A phenylalanine ring projects from a strand of the target, a MoaD/ThiS family protein from an Alphaproteobacteria bacterium, with tyrosines on the strands nearby. The binder facing this aromatic patch is a nanobody of 118 residues. All structures and outcomes here come from computation, and no affinity has been measured.

Target sequence: MATVRFTSALKRFLAAPPAEVAGATVGEALAAVFEARPALRGYVLDDQGALRRHVAVYIGGEAVRDRVKLSDPIGPEDDIYVFQALTGG

Starting nanobody: EVQLQESGGGLVQAGGSLRLSCAASGSTGKALQEGWYRQAPGKQREVVAVILAGLPPSYVDSVKGRFTISRDNAKNTVYLQMNSLKPEDTAVYYCNVHLYGGGLFEEWGKGTLVTVSS

Co-folded model of the target and the binder:
């Protein structure tokens, strides 16, 4: 299972421990996280389901290429990092 | 192992300018997030400015238009240009980085004091 990790900025506002999730894409992994913790969705995605402008998602050290559909493939050993520069911003 | 060294703090009159530097040394990784935080006496540490790799810089509202974060990749150094300083900007300023190199790790500098007198 892939591991989704959040930065300290997001942890400060919400309990967001690392989450082990199934999925073939970044979008599927994030959807699994939001199913368990719906409050996180609005901090990460906009109303159209794309990454918010000040949010970055990395697969290891590489930025997600598809910020809109989140179609980037993931594997069971991948670490997915979710960074938000500033909240409310 | 990464070590961060801040410099450029000091005493300045209101309306003045300072440039803070944060030099990174040690093993290299890809910087995914770099930022400046500050802590005023008796207050919680707060974010000031952040760069995420691939995105434009972000700033807390109280410093927008006055502060600029930037990076010199050749020197492994992050800067904070602080203009139009106000007494409420008085704080210890810390740099912070998140580096990826087979895992993600976070480092903080020891801090540099900025005092803005009226």
């Amino acid at each position: 299972m892939a591991t989704v990790r959040f930065t300290s900025a997001l942890k400060r506002f919400l309990a967001a421990p690392p989450a082990e999730v199934a999925g073939a894409t970044v979008g599927e992994a994030l959807a699994a996280v939001f199913e368990a913790r719906p409050a996180l969705r609005g901090y990460v995605l906009d109303d159209q389901g794309a990454l918010r402008r000040h949010v970055a998602v990395y697969i290891g050290g590489e930025a997600v290429r598809d910020r809109v559909k989140l179609s980037d493939p993931i594997g069971p050993e991948d670490d997915i990092y979710v960074f938000q520069a500033l909240t409310g911003g | 192992e990464v070590q961060l060294q801040e410099s450029g703090g000091g005493l300045v009159q209101a309306g003045g300018s300072l440039r803070l530097s944060c030099a990174a040394s040690g093993s290299t990784g890809k910087a995914l997030q770099e930022g400046w935080y500050r802590q005023a006496p008796g207050k919680q540490r707060e974010v000031v400015a952040v760069i995420l790799a691939g995105l434009p810089p972000s700033y807390v509202d109280s410093v927008k238009g006055r502060f600029t974060i930037s990076r010199d990749n050749a020197k492994n150094t992050v800067y904070l240009q602080m203009n139009s300083l106000k007494p409420e900007d008085t704080a210890v300023y810390y740099c912070n980085v998140h580096l990826y190199g087979g895992g993600l790790f976070e480092e903080w500098g020891k801090g540099t004091l900025v005092t803005v007198s009226s």

Residues are numbered sequentially along each chain, without an antibody numbering scheme. Each mutant is built on the best design so far, called the working design, and compared with it.

## Mutant 1: position 30

The first mutation is lysine 30 to leucine, in the binder's CDR1 loop. The lysine forms a salt bridge with the target's Glu62 and a hydrogen bond to its Gly61 backbone. With leucine, the binder may well bind less avidly, according to the prediction. Leucine only grazes Gly61 and, lacking a charged tip, probably cannot replace the polar links. Lysine stays.

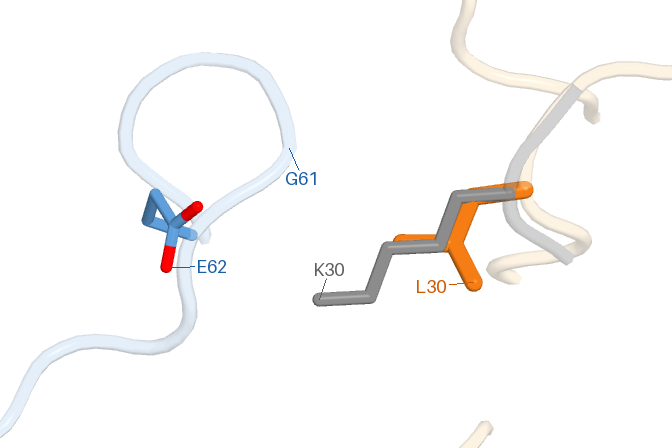
Lysine 30 to leucine beside target Gly61 and Glu62, with the old side chain gray, the new one orange and the target's residues blue. Here and below, any dashes link polar atoms that lie close in one sampled model; only those that persist from model to model count as bonds in the text.

## Mutant 2: position 58

In CDR2, serine 58 to glutamine replaces a residue that hydrogen-bonds to the target's His54 and rests against its Leu86. This binder is predicted to grip the target better. Glutamine gives up the hydrogen bond but lies against both residues, so its longer chain may cover this surface more fully. The mutant becomes the working design.

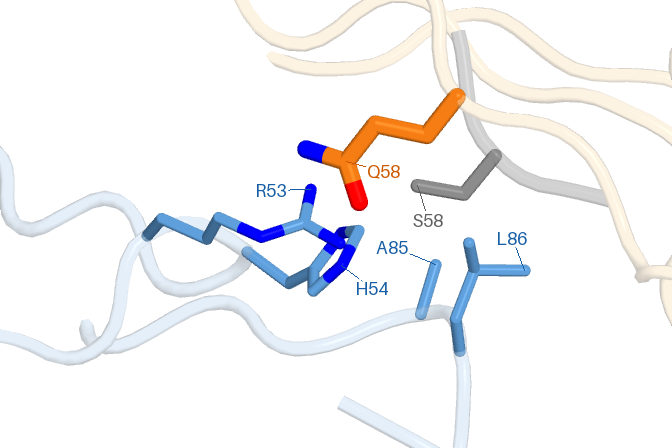
Serine 58 to glutamine, with target His54, Ala85 and Leu86.

## Mutant 3: position 104

Leucine 104 to isoleucine alters a CDR3 residue that sits against the target's Tyr81 and Phe83. The mutation weakens predicted affinity. Isoleucine touches the same rings, and binder Leu52 even regains a contact with target Ala85, so the contacts do not explain the loss. Leucine is retained.

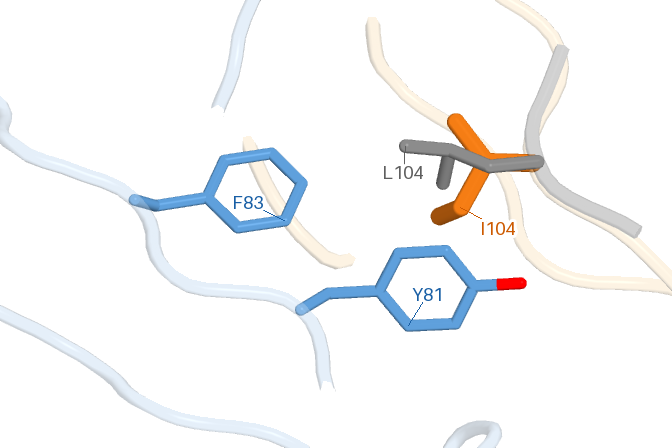
Leucine 104 to isoleucine, with target Tyr81 and Phe83.

## Mutant 4: position 32

Leucine 32 to proline changes a CDR1 residue whose backbone hydrogen-bonds to the target's Tyr58, and which also touches that tyrosine, Gly61 and Phe83. Our model suggests that proline greatly hinders recognition, and it yields no reliable complex. Proline lacks a backbone NH, restricts the loop and has little reach, any of which could upset this arrangement. The mutant is discarded.

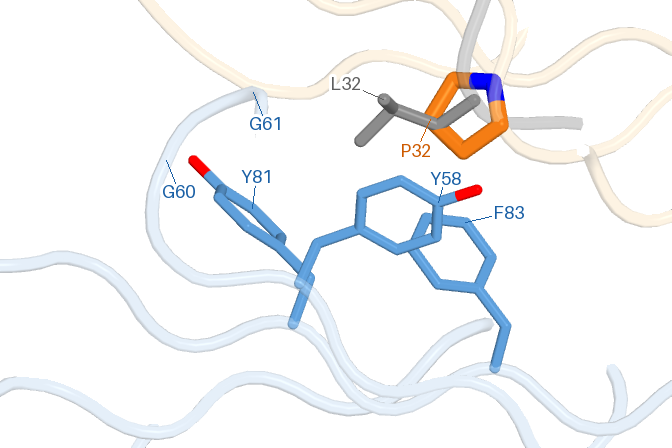
Leucine 32 to proline, with target Tyr58, Gly61 and Phe83.

## Mutant 5: position 98

In CDR3, histidine 98 to phenylalanine exchanges a ring that leans on the target's Phe83. In comparison to the working design, the mutant shows essentially no change in predicted affinity. The new ring makes the same contact, which suggests that added hydrophobicity alone gains little here. Histidine remains.

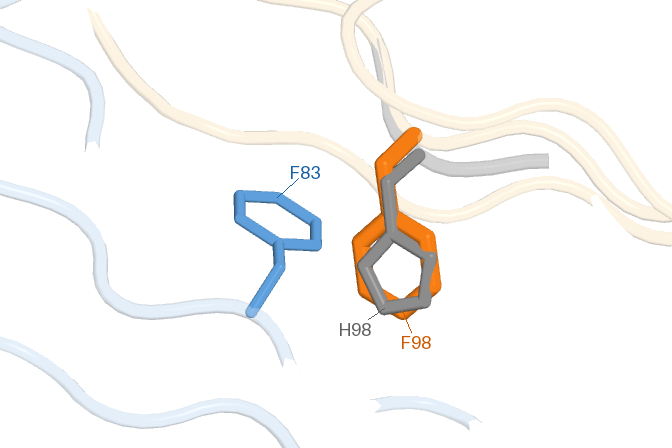
Histidine 98 to phenylalanine, with target Phe83.

## Mutant 6: position 58

Glutamine 58 to aspartate replaces the side chain lying along the target's His54 and Leu86. Under this mutation, computed affinity goes down. Aspartate hydrogen-bonds to His54 and touches Leu86, much as serine did. Both short residues trail glutamine, so reach seems to matter more than that bond. Glutamine is kept.

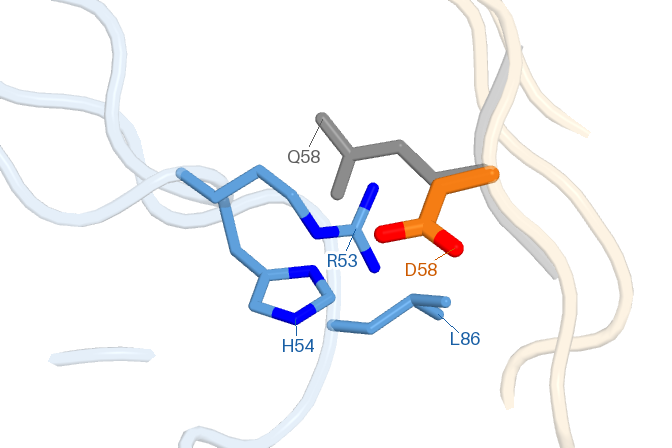
Glutamine 58 to aspartate, with target His54 and Leu86.

## Mutant 7: positions 53, 98 and 100

This mutant combines alanine 53 to proline in CDR2 with histidine 98 to tyrosine and tyrosine 100 to phenylalanine in CDR3. On the target, the alanine touches Tyr58 and bonds to it through its backbone, the histidine meets Phe83, and the tyrosine covers Gly60, Gly61 and Tyr81. With all three mutations, the binder is expected to bind more avidly.

The nanobody shifts on the target. Its Tyr98 keeps Phe83, adds Thr7 and hydrogen-bonds to the side chain and backbone of Ser8. Its Phe100 keeps the old partners, while Pro53 has no lasting contact. In the binder's framework, Tyr37 and Val47 now reach target Ala9, and Gln44 reaches Arg12. These gains apparently outweigh the loss of the Lys30 salt bridge and of the backbone bonds to target Tyr58. No single mutation can be credited, and all three enter the working design.

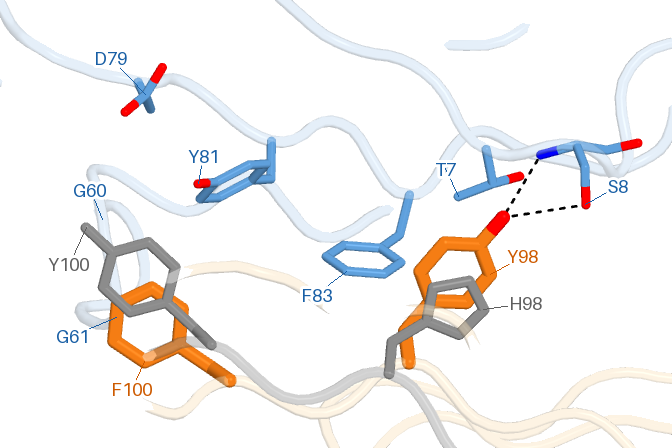
Tyrosine 100 to phenylalanine and histidine 98 to tyrosine, with target Thr7, Ser8, Gly60, Gly61, Tyr81 and Phe83.

## Mutant 8: position 98

Tyrosine 98 to phenylalanine removes the hydroxyl from the binder residue that bonds to the target's Ser8 and touches Thr7 and Phe83. This binder is modelled to grip the target worse. The ring keeps its contacts, but the Ser8 bonds vanish, and binder Gln44 leaves target Arg12. The hydroxyl thus appears to be the advantage, consistent with phenylalanine's earlier failure to improve on histidine. Tyrosine stays.

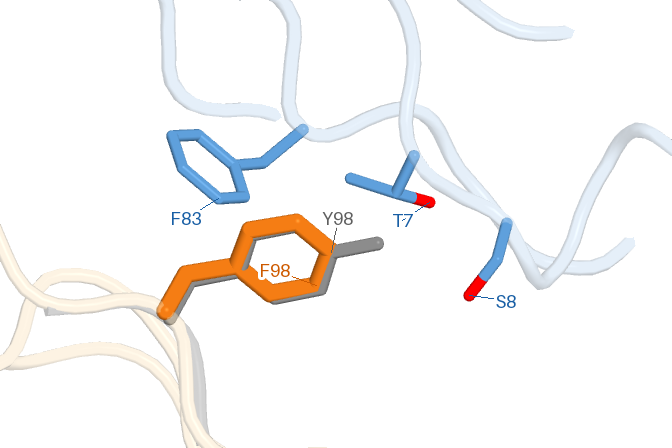
Tyrosine 98 to phenylalanine, with target Thr7, Ser8 and Phe83.

## Mutant 9: position 58

Glutamine 58 to serine restores the starting residue. In the shifted pose, the glutamine touches the target's His54, Ala85 and Leu86 and hydrogen-bonds to the Leu86 backbone. The reversion sharply weakens predicted affinity. Serine loses Ala85 and the bond, and the framework withdraws from target Ala9 and Arg12, although binder Leu32 recovers its bond to Tyr58. Glutamine's length probably helps hold the new pose, and it is retained.

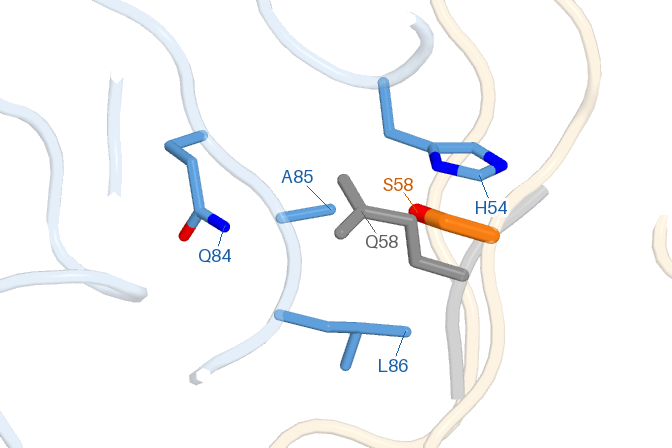
Glutamine 58 to serine, with target His54, Ala85 and Leu86.

## Mutant 10: position 34

Glutamate 34 to serine alters a CDR1 residue with no persistent target contact. Our model suggests that the mutation has little effect on recognition. Serine also stays clear of the target, while new CDR2 contacts with the target's Ala56 and His54 may offset lost framework contacts. The working design is unchanged.

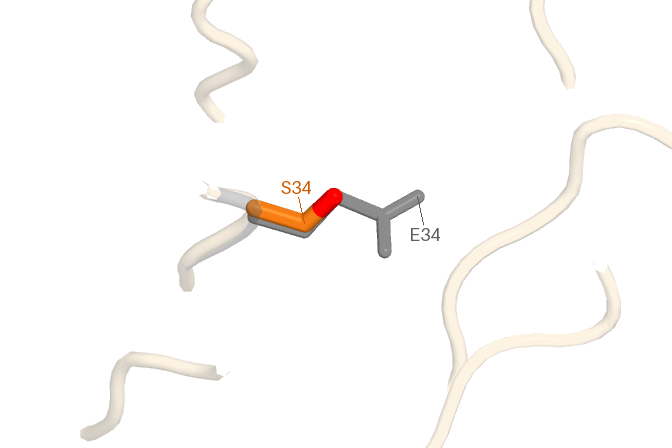
Glutamate 34 to serine, with no target residue near enough to draw.

## Mutant 11: positions 50, 55 and 104

Here valine 50 to asparagine and leucine 55 to glutamine, both in CDR2, accompany leucine 104 to aspartate. The old residues touch the target's Leu86, Ala56 and the Tyr81–Phe83 pair, respectively. In comparison to the working design, this binder shows a large loss of predicted affinity, with no dependable pose. Polar groups are costly to bury against hydrophobic surfaces, a likely cause, though the blame cannot be divided. None of the mutations is kept.

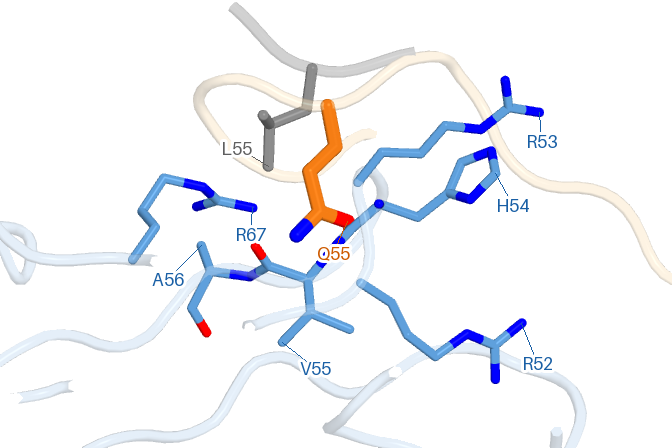
Leucine 55 to glutamine, laid onto the earlier design's pose, with target His54, Ala56 and Arg67.

## Mutant 12: position 32

Leucine 32 to tyrosine enlarges the binder residue now resting on the target's Tyr58 and Phe83. Under this mutation, modelled affinity goes down. Tyrosine keeps both partners and adds a hydrogen bond to the Gly61 backbone, but binder Leu55, Pro56 and Phe100 lose hold of target Ala56, Arg53 and Tyr81, respectively. The bulkier ring may pry other parts of the interface apart. Leucine remains.

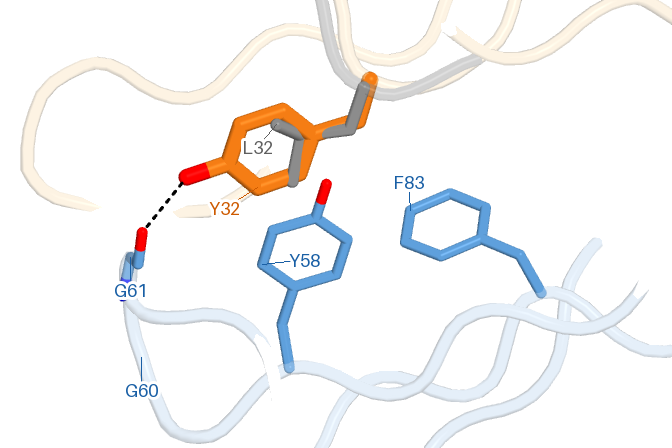
Leucine 32 to tyrosine, with target Tyr58, Gly61 and Phe83.

## Mutant 13: position 104

Leucine 104 to isoleucine returns, now in the shifted pose, where the leucine still touches the target's Tyr81 and Phe83. With isoleucine, the binder is predicted to bind more avidly. The new residue touches only Tyr81. Binder Tyr98 takes over a Tyr81 contact from Phe100, binder Tyr37 gains target Ser8, and binder Pro56 leaves Arg53. Because the same mutation lost earlier, its benefit probably depends on how the new neighbours fit around it. It joins the working design.

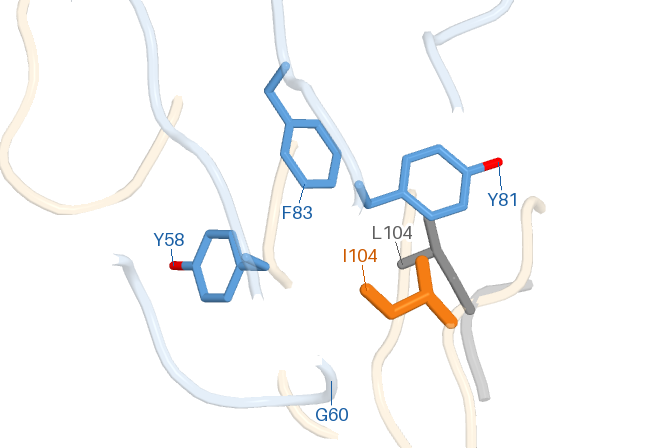
Leucine 104 to isoleucine, with target Tyr58, Tyr81 and Phe83.

## Mutant 14: positions 59, 98 and 104

The mutations are tyrosine 59 to phenylalanine in CDR2, tyrosine 98 to aspartate and isoleucine 104 to leucine. Binder Tyr59 just brushes the target's Leu86, Tyr98 bonds to Ser8 amid Thr7, Tyr81 and Phe83, and Ile104 touches Tyr81. This binder is expected to grip the target far worse, and no credible complex emerges. Replacing the ring at 98 with a short, charged group is a plausible cause, but it is not isolated, and leucine at 104 is already less favored. The mutant is dropped.

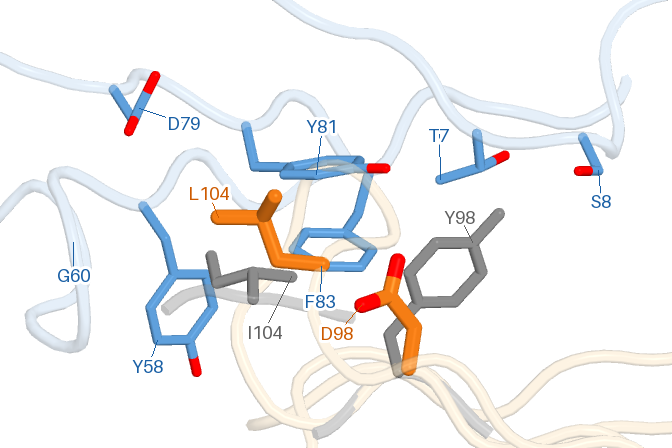
Tyrosine 98 to aspartate and isoleucine 104 to leucine, laid onto the earlier design's pose, with target Thr7, Ser8, Tyr81 and Phe83.

## Mutant 15: position 33

Glutamine 33 to methionine changes a CDR1 residue lying against the target's Phe83. The mutation weakens computed affinity. Methionine keeps Phe83 and adds Thr7, and binder Leu55 gains target His54, so the contacts offer no explanation. Glutamine stays.

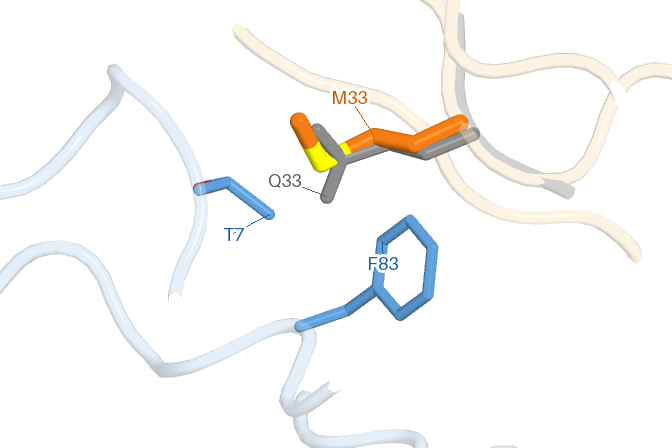
Glutamine 33 to methionine, with target Thr7 and Phe83.

## Mutant 16: positions 33, 53 and 104

This mutant joins glutamine 33 to arginine, proline 53 to arginine and isoleucine 104 to leucine. The glutamine touches the target's Phe83, the proline has no stable partner, and the isoleucine touches Tyr81. Our model suggests that the combination severely hinders recognition.

Binder Arg33 bonds to the backbone of target Gln84 and Ala85, Arg53 bonds through its own backbone to Tyr58, and Leu104 regains Phe83. The pose shifts, reviving the starting design's Lys30 salt bridge and Leu32 backbone bond, while binder Tyr37 loses target Ser8 and Ala9. The older contacts seem a poor exchange for those lost, though no one mutation can be blamed. The mutant is rejected.

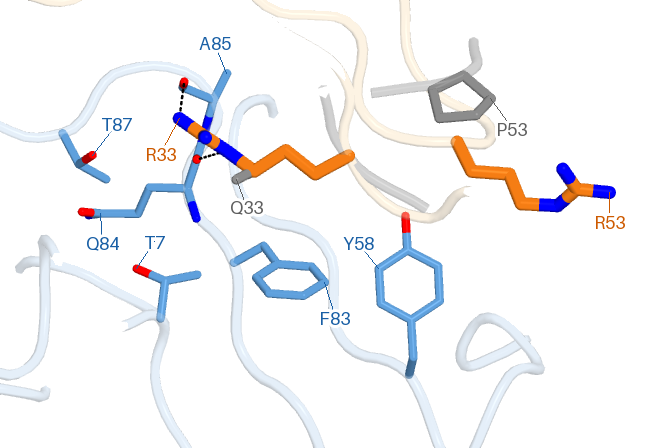
Glutamine 33 to arginine and proline 53 to arginine, with target Tyr58, Phe83, Gln84 and Ala85.

## The resulting design

The best design is mutant 13, which carries alanine 53 to proline, serine 58 to glutamine, histidine 98 to tyrosine, tyrosine 100 to phenylalanine and leucine 104 to isoleucine. It is predicted to bind far better than the starting nanobody, and its interface is modelled with confidence.

Final sequence: EVQLQESGGGLVQAGGSLRLSCAASGSTGKALQEGWYRQAPGKQREVVAVILPGLPPQYVDSVKGRFTISRDNAKNTVYLQMNSLKPEDTAVYYCNVYLFGGGIFEEWGKGTLVTVSS

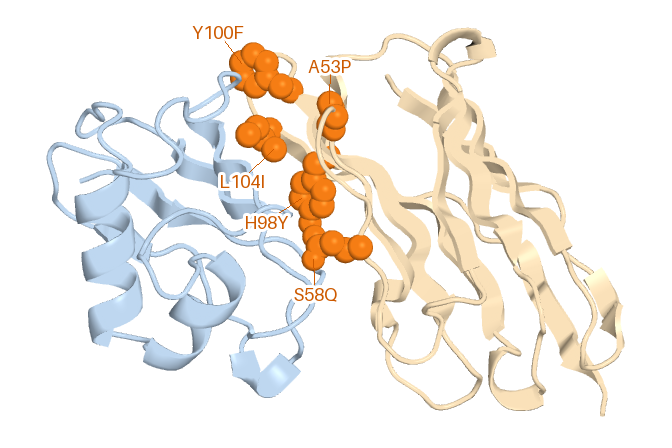
The whole final complex, with the target pale blue, the binder pale orange and the side chains that differ from the start as orange spheres.

## What the target asks of a binder

The predictions favor a closely fitted, largely hydrophobic cover for the target's Tyr58, Tyr81 and Phe83. The binder supplies it with Leu32, Gln33, Leu52, Tyr98 and Ile104, while Phe100 lies over target Gly60 and Gly61. Isoleucine is preferred at 104 only in the later design.

The best-supported polar choices are tyrosine at 98, whose hydroxyl reaches target Ser8, and glutamine at 58, long enough to span His54 and Ala85 and bond to the Leu86 backbone. The favored pose also brings framework Tyr37, Gln44 and Val47 against the target's Ser8, Ala9 and Arg12, with binder Val50 on Leu86 and Leu55 on Ala56.

The predictions discourage proline or tyrosine at 32, methionine at 33, short side chains at 58, loss of the hydroxyl at 98, and making 50, 55 and 104 polar together. They also caution against valuing an added hydrogen bond or salt bridge in isolation, since several mutants gain one and still fare worse.